# Tuning a nanobody against a blue copper protein

A histidine sits between two prolines in a surface loop of our target, a blue (type 1) copper domain-containing protein from Betaproteobacteria. Around it lie a tyrosine, a phenylalanine and several charged side chains, and the binder is a nanobody that covers this patch. Every structure here is a model, and every verdict on binding comes from a computed assessment of the interface, with nothing measured.

Target: MQTKSIARGLRAGLLATALAGGAAVAAEHEVRIVQYAYAPAELTIKAGDTVTWINGEKRVSHSVLFSATGEESERFFPGERWSRTFDQPGRFEYRCGPHPEMKGLVVVEP

Starting nanobody: QVQLAETGGGLVQPGGARTLSCAASESILSLKLVGWYRQAPGKPRELVAEIFSDGTLKYGDSLKGRFTISRDNAANTVNLQMNNLAPEDTALYYCNAEFKPGGEYYQYWGQGTQVTVSS

Predicted starting complex, target first:
């Protein structure tokens, strides 16, 4: 039944059982920050997925500031990361707080 | 290269106040930003406050209203006024600056000043 390798109706009845209907497994996505840019700059995901931003710079901290809400991540320094799960479909424009020229977009599909 | 030096730390009673100063080797008006971070043992570093070269301010979410950051251009310092201090404010407070010598931004740190809030 599942990505979790759990089955019911086992030794005798457990050969190749079709799954009961289930929710899609939430996926994880990565955005790297290099050369004052989010890579990829535009990322399309499904509702329920998690995005992790990883600061790949050597000398400079960054953040993720969502334009519509004003929500801003903590500042993360070289080698650090920040994650957010997106539960609602929509277009989520963002930028770096201290570096407003750095822009990105998360598109969340149902 | 920017040198940053913090002063003003020490022991303070709960409910007390304290001002920290960050002196810089470059003019504070030439720095992209100057800010204060803090870190308690075993906890992640957190932003306390920062001031940008254009005068824009940012405060950490949990610290709004108790702490004030300002520039003193004559002294070439960035100051953090802390009011109504509580034991959870006990931390190493350190100055951070971002500067763009020759077109590439660098971040610089002071060595920090300890603030200890106890009864």
């Amino acid at each position: 039944m599942q990505t979790k390798s759990i089955a019911r109706g086992l030794r005798a009845g457990l050969l190749a059982t079709a799954l009961a209907g289930g929710a899609a497994v939430a996926a994880e996505h990565e955005v790297r920050i290099v050369q004052y840019a989010y890579a990829p700059a535009e990322l399309t995901i499904k509702a329920g997925d998690t995005v992790t931003w990883i600061n790949g710079e050597k000398r400079v901290s960054h953040s993720v500031l969502f334009s519509a809400t004003g929500e801003e991540s903590e500042r993360f320094f070289p080698g650090e990361r920040w994650s957010r799960t997106f539960d609602q479909p929509g277009r989520f424009e963002y930028r770096c707080g201290p570096h407003p020229e750095m822009k990105g977009l998360v598109v969340v599909e149902p | 290269q920017v040198q940053l030096a913090e002063t003003g730390g020490g022991l303070v009673q709960p409910g007390g106040a304290r001002t920290l100063s960050c002196a810089a080797s470059e003019s504070i008006l030439s720095l992209k930003l100057v800010g204060w971070y803090r870190q308690a043992p075993g906890k992640p570093r957190e932003l306390v406050a920062e001031i940008f070269s254009d005068g824009t301010l940012k405060y950490g979410d949990s610290l709004k209203g108790r702490f004030t950051i300002s520039r003193d251009n004559a002294a070439n310092t960035v100051n953090l006024q802390m009011n109504n201090l509580a034991p959870e404010d006990t931390a190493l407070y350190y100055c951070n600056a971002e500067f763009k010598p020759g077109g590439e931004y660098y971040q610089y740190w002071g060595q920090g000043t300890q603030v200890t809030v106890s009864s």

Numbering runs sequentially along each chain, without antibody conventions. Substitutions are always in the binder, and each variant is built on, and compared with, the best design so far.

## CDR2, CDR3 and the histidine loop

How would you rate Y105R for affinity: positive, negative or null?

Result: Negative, most likely. In CDR3, Y105 rests against the target's Y36 and that histidine, H99, and its backbone hydrogen bonds to Y36. With arginine, the model cannot place the binder reliably, so the ring may help seat this starting design.

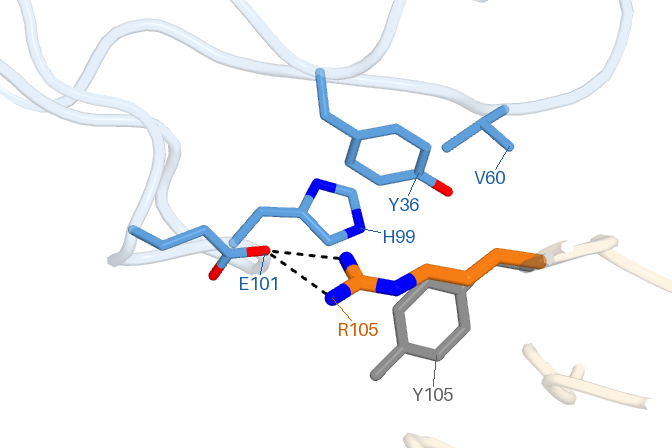
Y105R beside target Y36, V60, H99 and E101, with the old side chain gray, the new one orange and target residues blue. Throughout, dashed lines are the polar contacts of just the one model drawn; the text goes by what most predictions agree on, which may be fewer bonds.

Is the variant with E50Q and E98G predicted to bind more strongly?

Result: No, it appears to bind more weakly. E50 in CDR2 forms a salt bridge with target R75, while E98 in CDR3 lies against target H99 and hydrogen bonds to it. Glutamine removes one charge and glycine a whole side chain. No dependable pose remains, and either loss could be responsible.

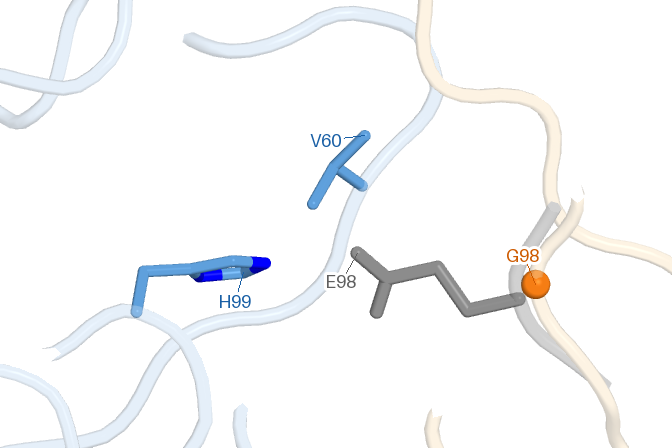
E98G near target V60 and H99, overlaid on the earlier pose.

Does Y105I make the modelled association less stable?

Result: Yes, it becomes less stable. Isoleucine is hydrophobic, but it lacks the flat face that tyrosine offers target Y36 and H99. The binder's placement again turns uncertain, suggesting that greasiness alone is not enough here.

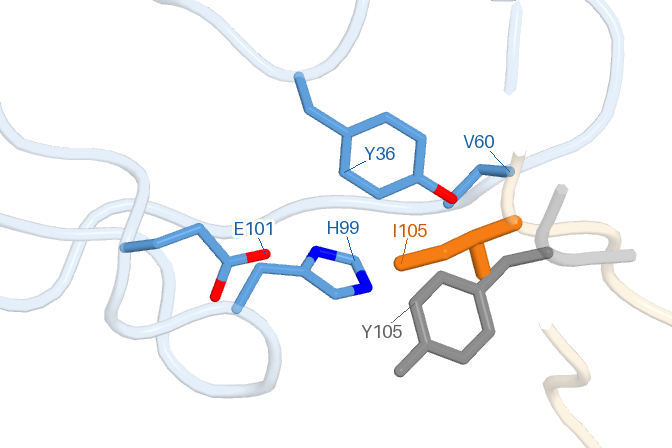
Y105I with target Y36, V60, H99 and E101.

If you tried S53I, what outcome for binding would you anticipate?

Result: Essentially no predicted change. Neither serine nor isoleucine at this CDR2 position keeps a steady contact with the target, so serine stays.

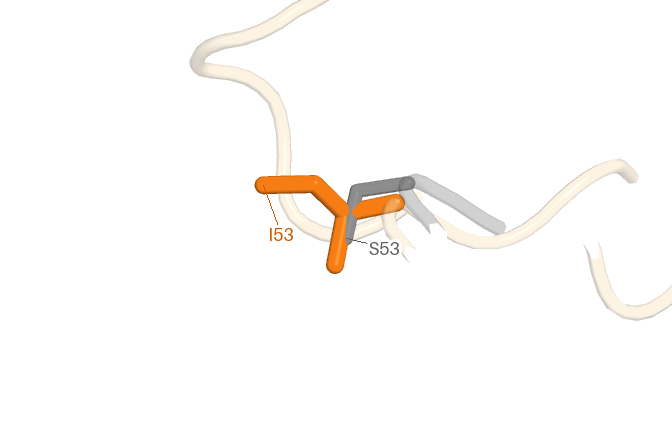
S53I, with no target residue close enough to draw.

## CDR1 and CDR3 around the central patch

What is the expected affinity change for L33D?

Result: A decrease. L33 in CDR1 only grazes target R75 and P98. Aspartate might seem a good partner for the arginine, but the model finds no convincing pose. One possibility is that the charge is costly to shield from water here.

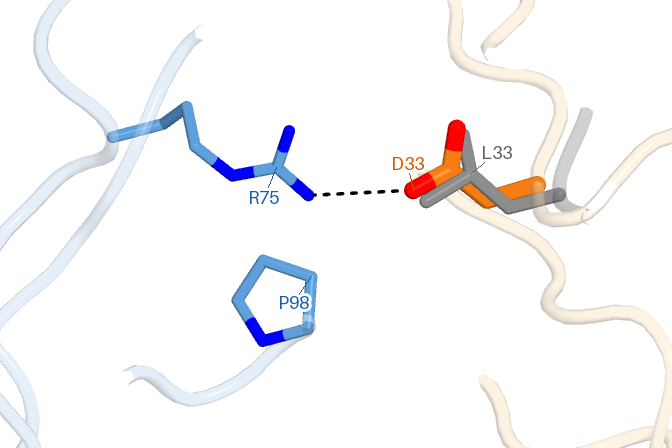
L33D near target R75 and P98.

What's the likely effect of Q107A?

Result: Likely a gain in binding, and the substitution is carried forward. Q107 in CDR3 lies against target V60, S61 and F77, hydrogen bonds to S61, and pairs backbone to backbone with R59. Alanine merely brushes target Y36 and R59, but the whole binder shifts.

Binder Y106 loses its contact with target R59. In exchange, binder Y37 gains a hydrogen bond to target R75, and target E101 picks up a salt bridge from binder K100 and a hydrogen bond from binder Y105. The smaller side chain may let the nanobody settle into a better fit.

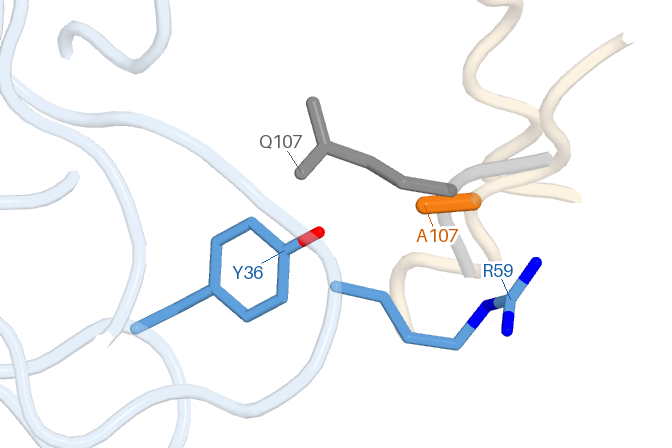
Q107A with target Y36 and R59, the old binder overlaid on the new pose.

Is the combination of L33I and E98K positive, negative or null for affinity?

Result: Strongly negative, most likely. L33 now just skims target P98, while E98 still hydrogen bonds to target H99. The variant has no trustworthy pose. Reversing the charge beside the histidine is the natural suspect, but the branched isoleucine could contribute too.

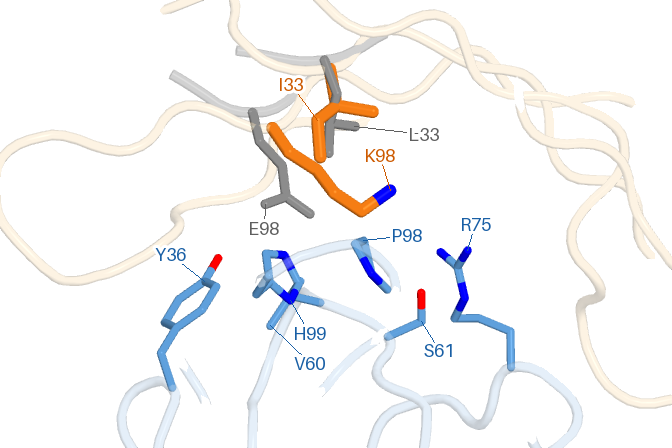
E98K and L33I on the earlier pose, with target Y36, V60, S61, R75, P98 and H99.

Is the variant with F52M and Y105F predicted to bind more strongly?

Result: No, it appears weaker. F52 in CDR2 leans on target P98, a favorable pairing of an aromatic ring with proline, whereas methionine only glances off P98 and P100. F105 keeps tyrosine's packing against target Y36 and H99 but, lacking the hydroxyl, loses the hydrogen bond to E101. The two effects cannot be separated.

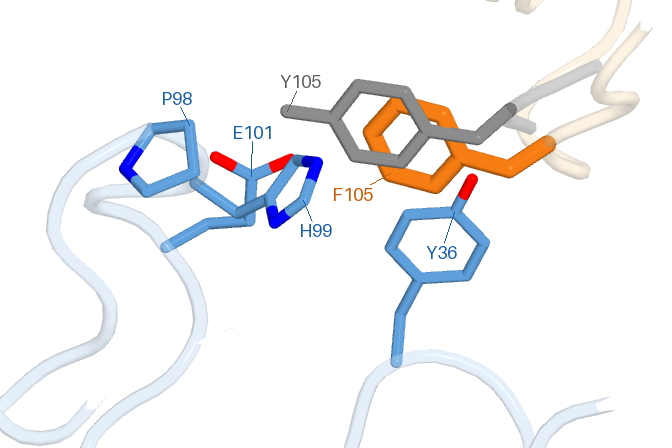
Y105F with target Y36, P98, H99 and E101.

With A107 in place, does Y105R make the modelled association less stable?

Result: No, stability is about the same, and tyrosine stays. Arginine gives up target H99, but still lies against Y36 and replaces the hydrogen bond to E101 with a salt bridge. Meanwhile, binder K100 loses its own bridge to target E101, and binder Y37 its bond to target R75. The trades seem to cancel, so the cost of this substitution depends on its background.

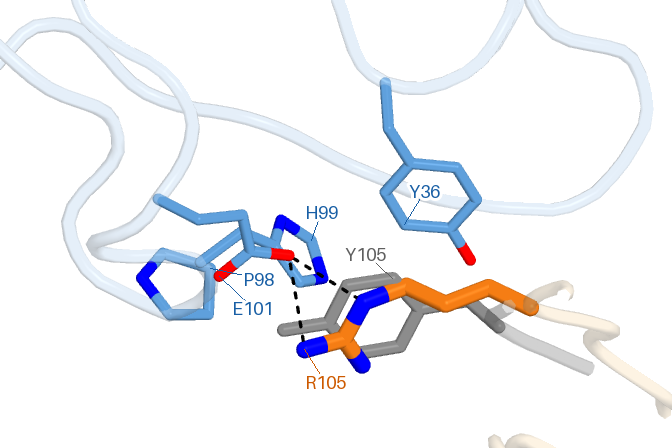
Y105R with target Y36, P98, H99 and E101.

If you tried E98L together with Y105N, what would you anticipate for binding?

Result: A steep predicted decline. Both original residues touch target H99. Leucine cannot make the glutamate's hydrogen bond, and asparagine offers much less surface than tyrosine. The model no longer settles on a pose, though neither substitution can be blamed alone.

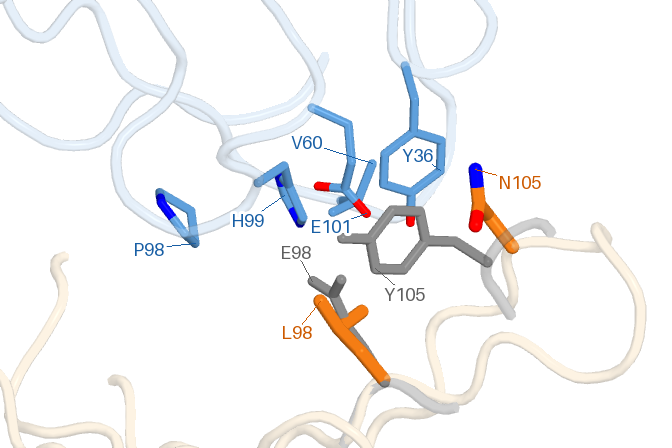
Y105N and E98L on the earlier pose, with target Y36, V60, P98, H99 and E101.

## The rim of the interface

What is the expected affinity change for K32Y?

Result: An increase, and Y32 joins A107 in the best design so far. K32 in CDR1 has no lasting contact with the target, while tyrosine hydrogen bonds to the backbone of target P98. Proline's backbone can only accept a hydrogen bond, and a hydroxyl on a rigid ring plausibly makes a well-placed donor.

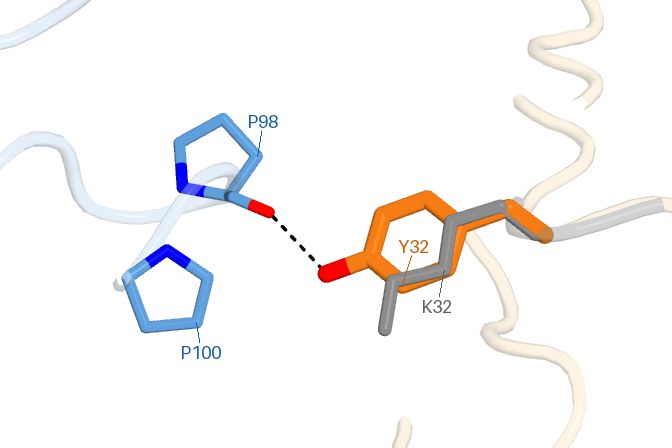
K32Y beside target P98 and P100.

What's the likely effect of Y106F?

Result: Likely no real change in binding, so tyrosine remains. This CDR3 position has been out of steady contact since Q107A, and phenylalanine adds none. The hydroxyl appears dispensable.

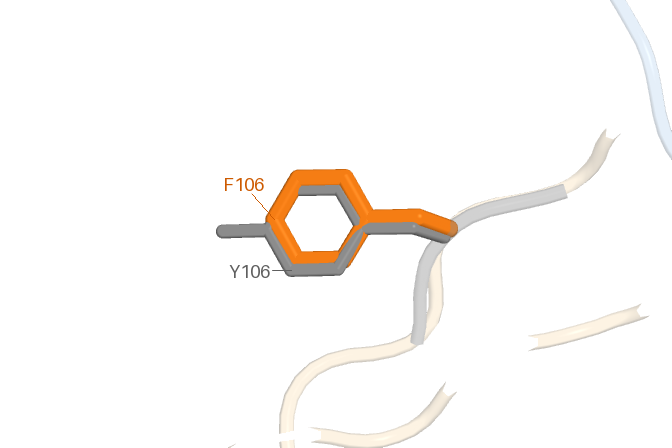
Y106F, with no target residue near enough to show.

How would you rate P101R in the binder: positive, negative or null for affinity?

Result: Negative, most likely. Neither side chain engages the target consistently, so contacts don't explain the loss. Proline restricts the backbone and may help hold CDR3 in shape.

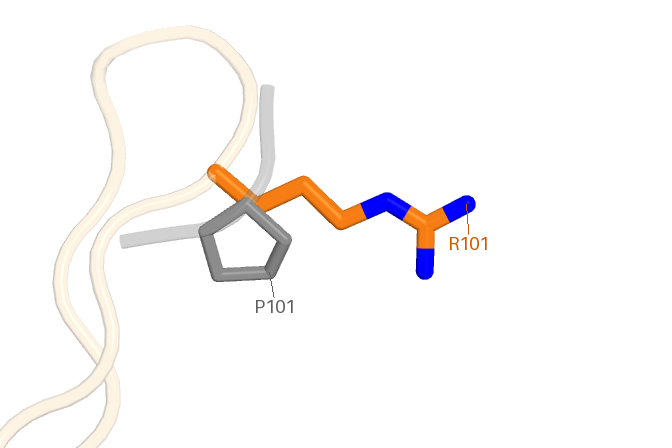
P101R, with the old binder overlaid on the new pose and no target residue in range.

## CDR3 and its neighboring loops

Is the variant combining S53I and Y105R predicted to bind more strongly?

Result: Yes, it appears stronger, and both substitutions are kept. Position 53 still makes no steady contact. Y105 lies against target Y36, H99 and E101, whereas R105 only brushes target R59. Binder E98 gains a hydrogen bond to target Y36, but binder Y37 loses its bonds to target S61 and R75, and binder K100 its bridge to target E101.

These contacts don't readily explain a gain. Neither substitution helps alone in earlier backgrounds, so the benefit may depend on the pairing or on the binder's Y32.

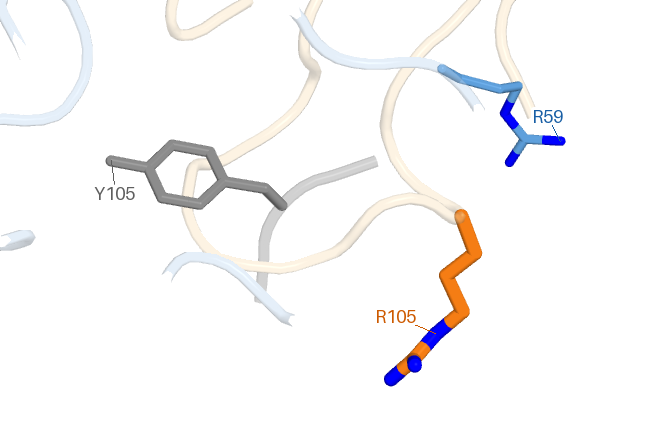
Y105R near target R59, the old binder overlaid on the new pose.

Does I28V make the modelled association less stable?

Result: No, stability is about the same, and isoleucine stays. The substitution trims one carbon from a CDR1 side chain that has no regular contact with the target in either form.

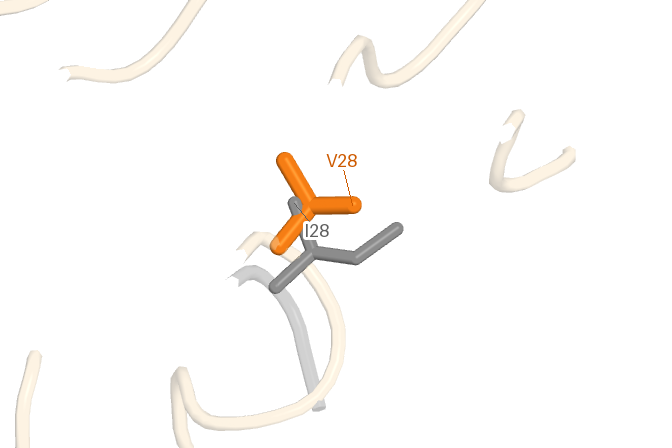
I28V, with no target residue close enough to appear.

If you tried R105F, what outcome for binding would you anticipate?

Result: A large predicted decline. Where arginine hardly meets target R59, phenylalanine packs against target Y36 and H99, and binder Y37 recovers its bonds to target S61 and R75. Despite the result, the interface looks richer, so these contacts leave the loss unexplained.

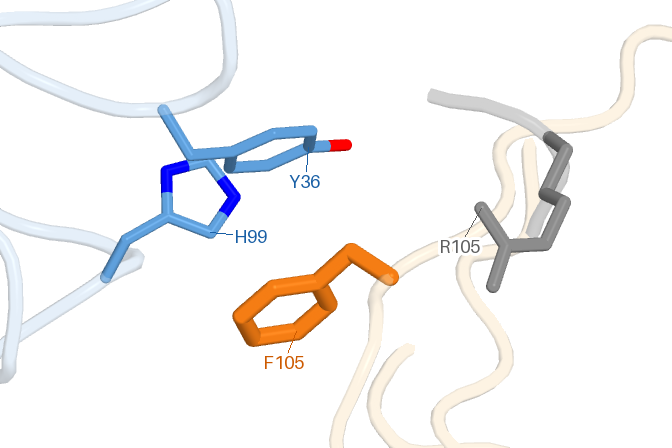
R105F with target Y36 and H99, the old binder overlaid on the new pose.

What is the expected affinity change for E104N?

Result: None to speak of, so glutamate stays. E104 in CDR3 lies against target E57 and K58 and makes hydrogen bonds involving the K58 backbone and R59, but its charge sits close to the like charge of E57. Asparagine sheds both the repulsion and the contacts. Binder K100 and R105 then form salt bridges with target E101, and R105 meets target Y36. Gains and losses seem to balance.

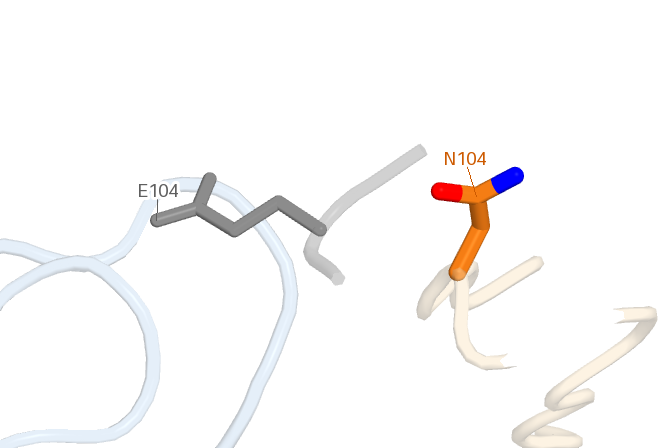
E104N, with the old binder overlaid on the new pose and no target residue within range.

## The whole interface

The best design overall carries K32Y, S53I, Y105R and Q107A. It is predicted to bind far better than the starting nanobody, although confidence in its modelled interface is only moderate.

Final nanobody: QVQLAETGGGLVQPGGARTLSCAASESILSLYLVGWYRQAPGKPRELVAEIFIDGTLKYGDSLKGRFTISRDNAANTVNLQMNNLAPEDTALYYCNAEFKPGGERYAYWGQGTQVTVSS

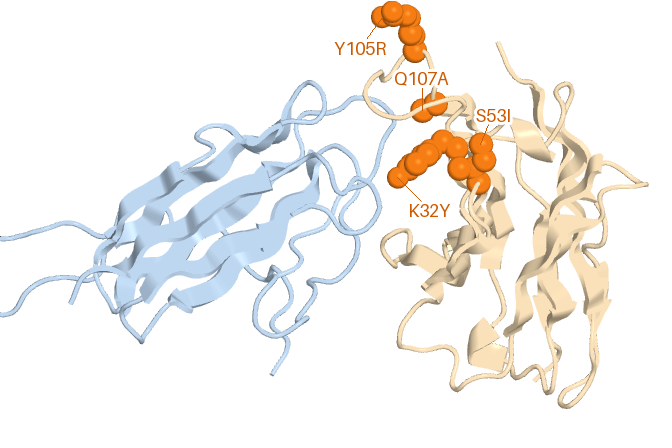
The final complex, with the target pale blue, the binder pale orange and the changed side chains as orange spheres.

The predictions favor a binder that grips the histidine loop from several sides: a tyrosine at 32 to bond with the backbone of target P98, an aromatic ring at 52 against that proline, and a glutamate at 98 to hydrogen bond with target H99 and Y36. Every variant replacing F52 or E98 is predicted to bind more weakly, though each carries a second substitution.

In the final model, the binder's framework residues Y37, R45 and W109 surround target F77, and binder L47 rests on target R75. Binder E50 forms a salt bridge with target R75, and binder K58 with target E72. Of these, only E50 is varied, and never alone.

In CDR3, the predictions favor a small alanine at 107, whose backbone bonds to target R59 in the final design, and proline at 101. Position 105 depends on context: tyrosine suits the starting design, while arginine is preferred alongside Y32, I53 and A107. The predictions argue against aspartate at 33, arginine at 101, isoleucine at 105 in the starting design and phenylalanine there in the final one. They also warn against judging a substitution by how many contacts it adds.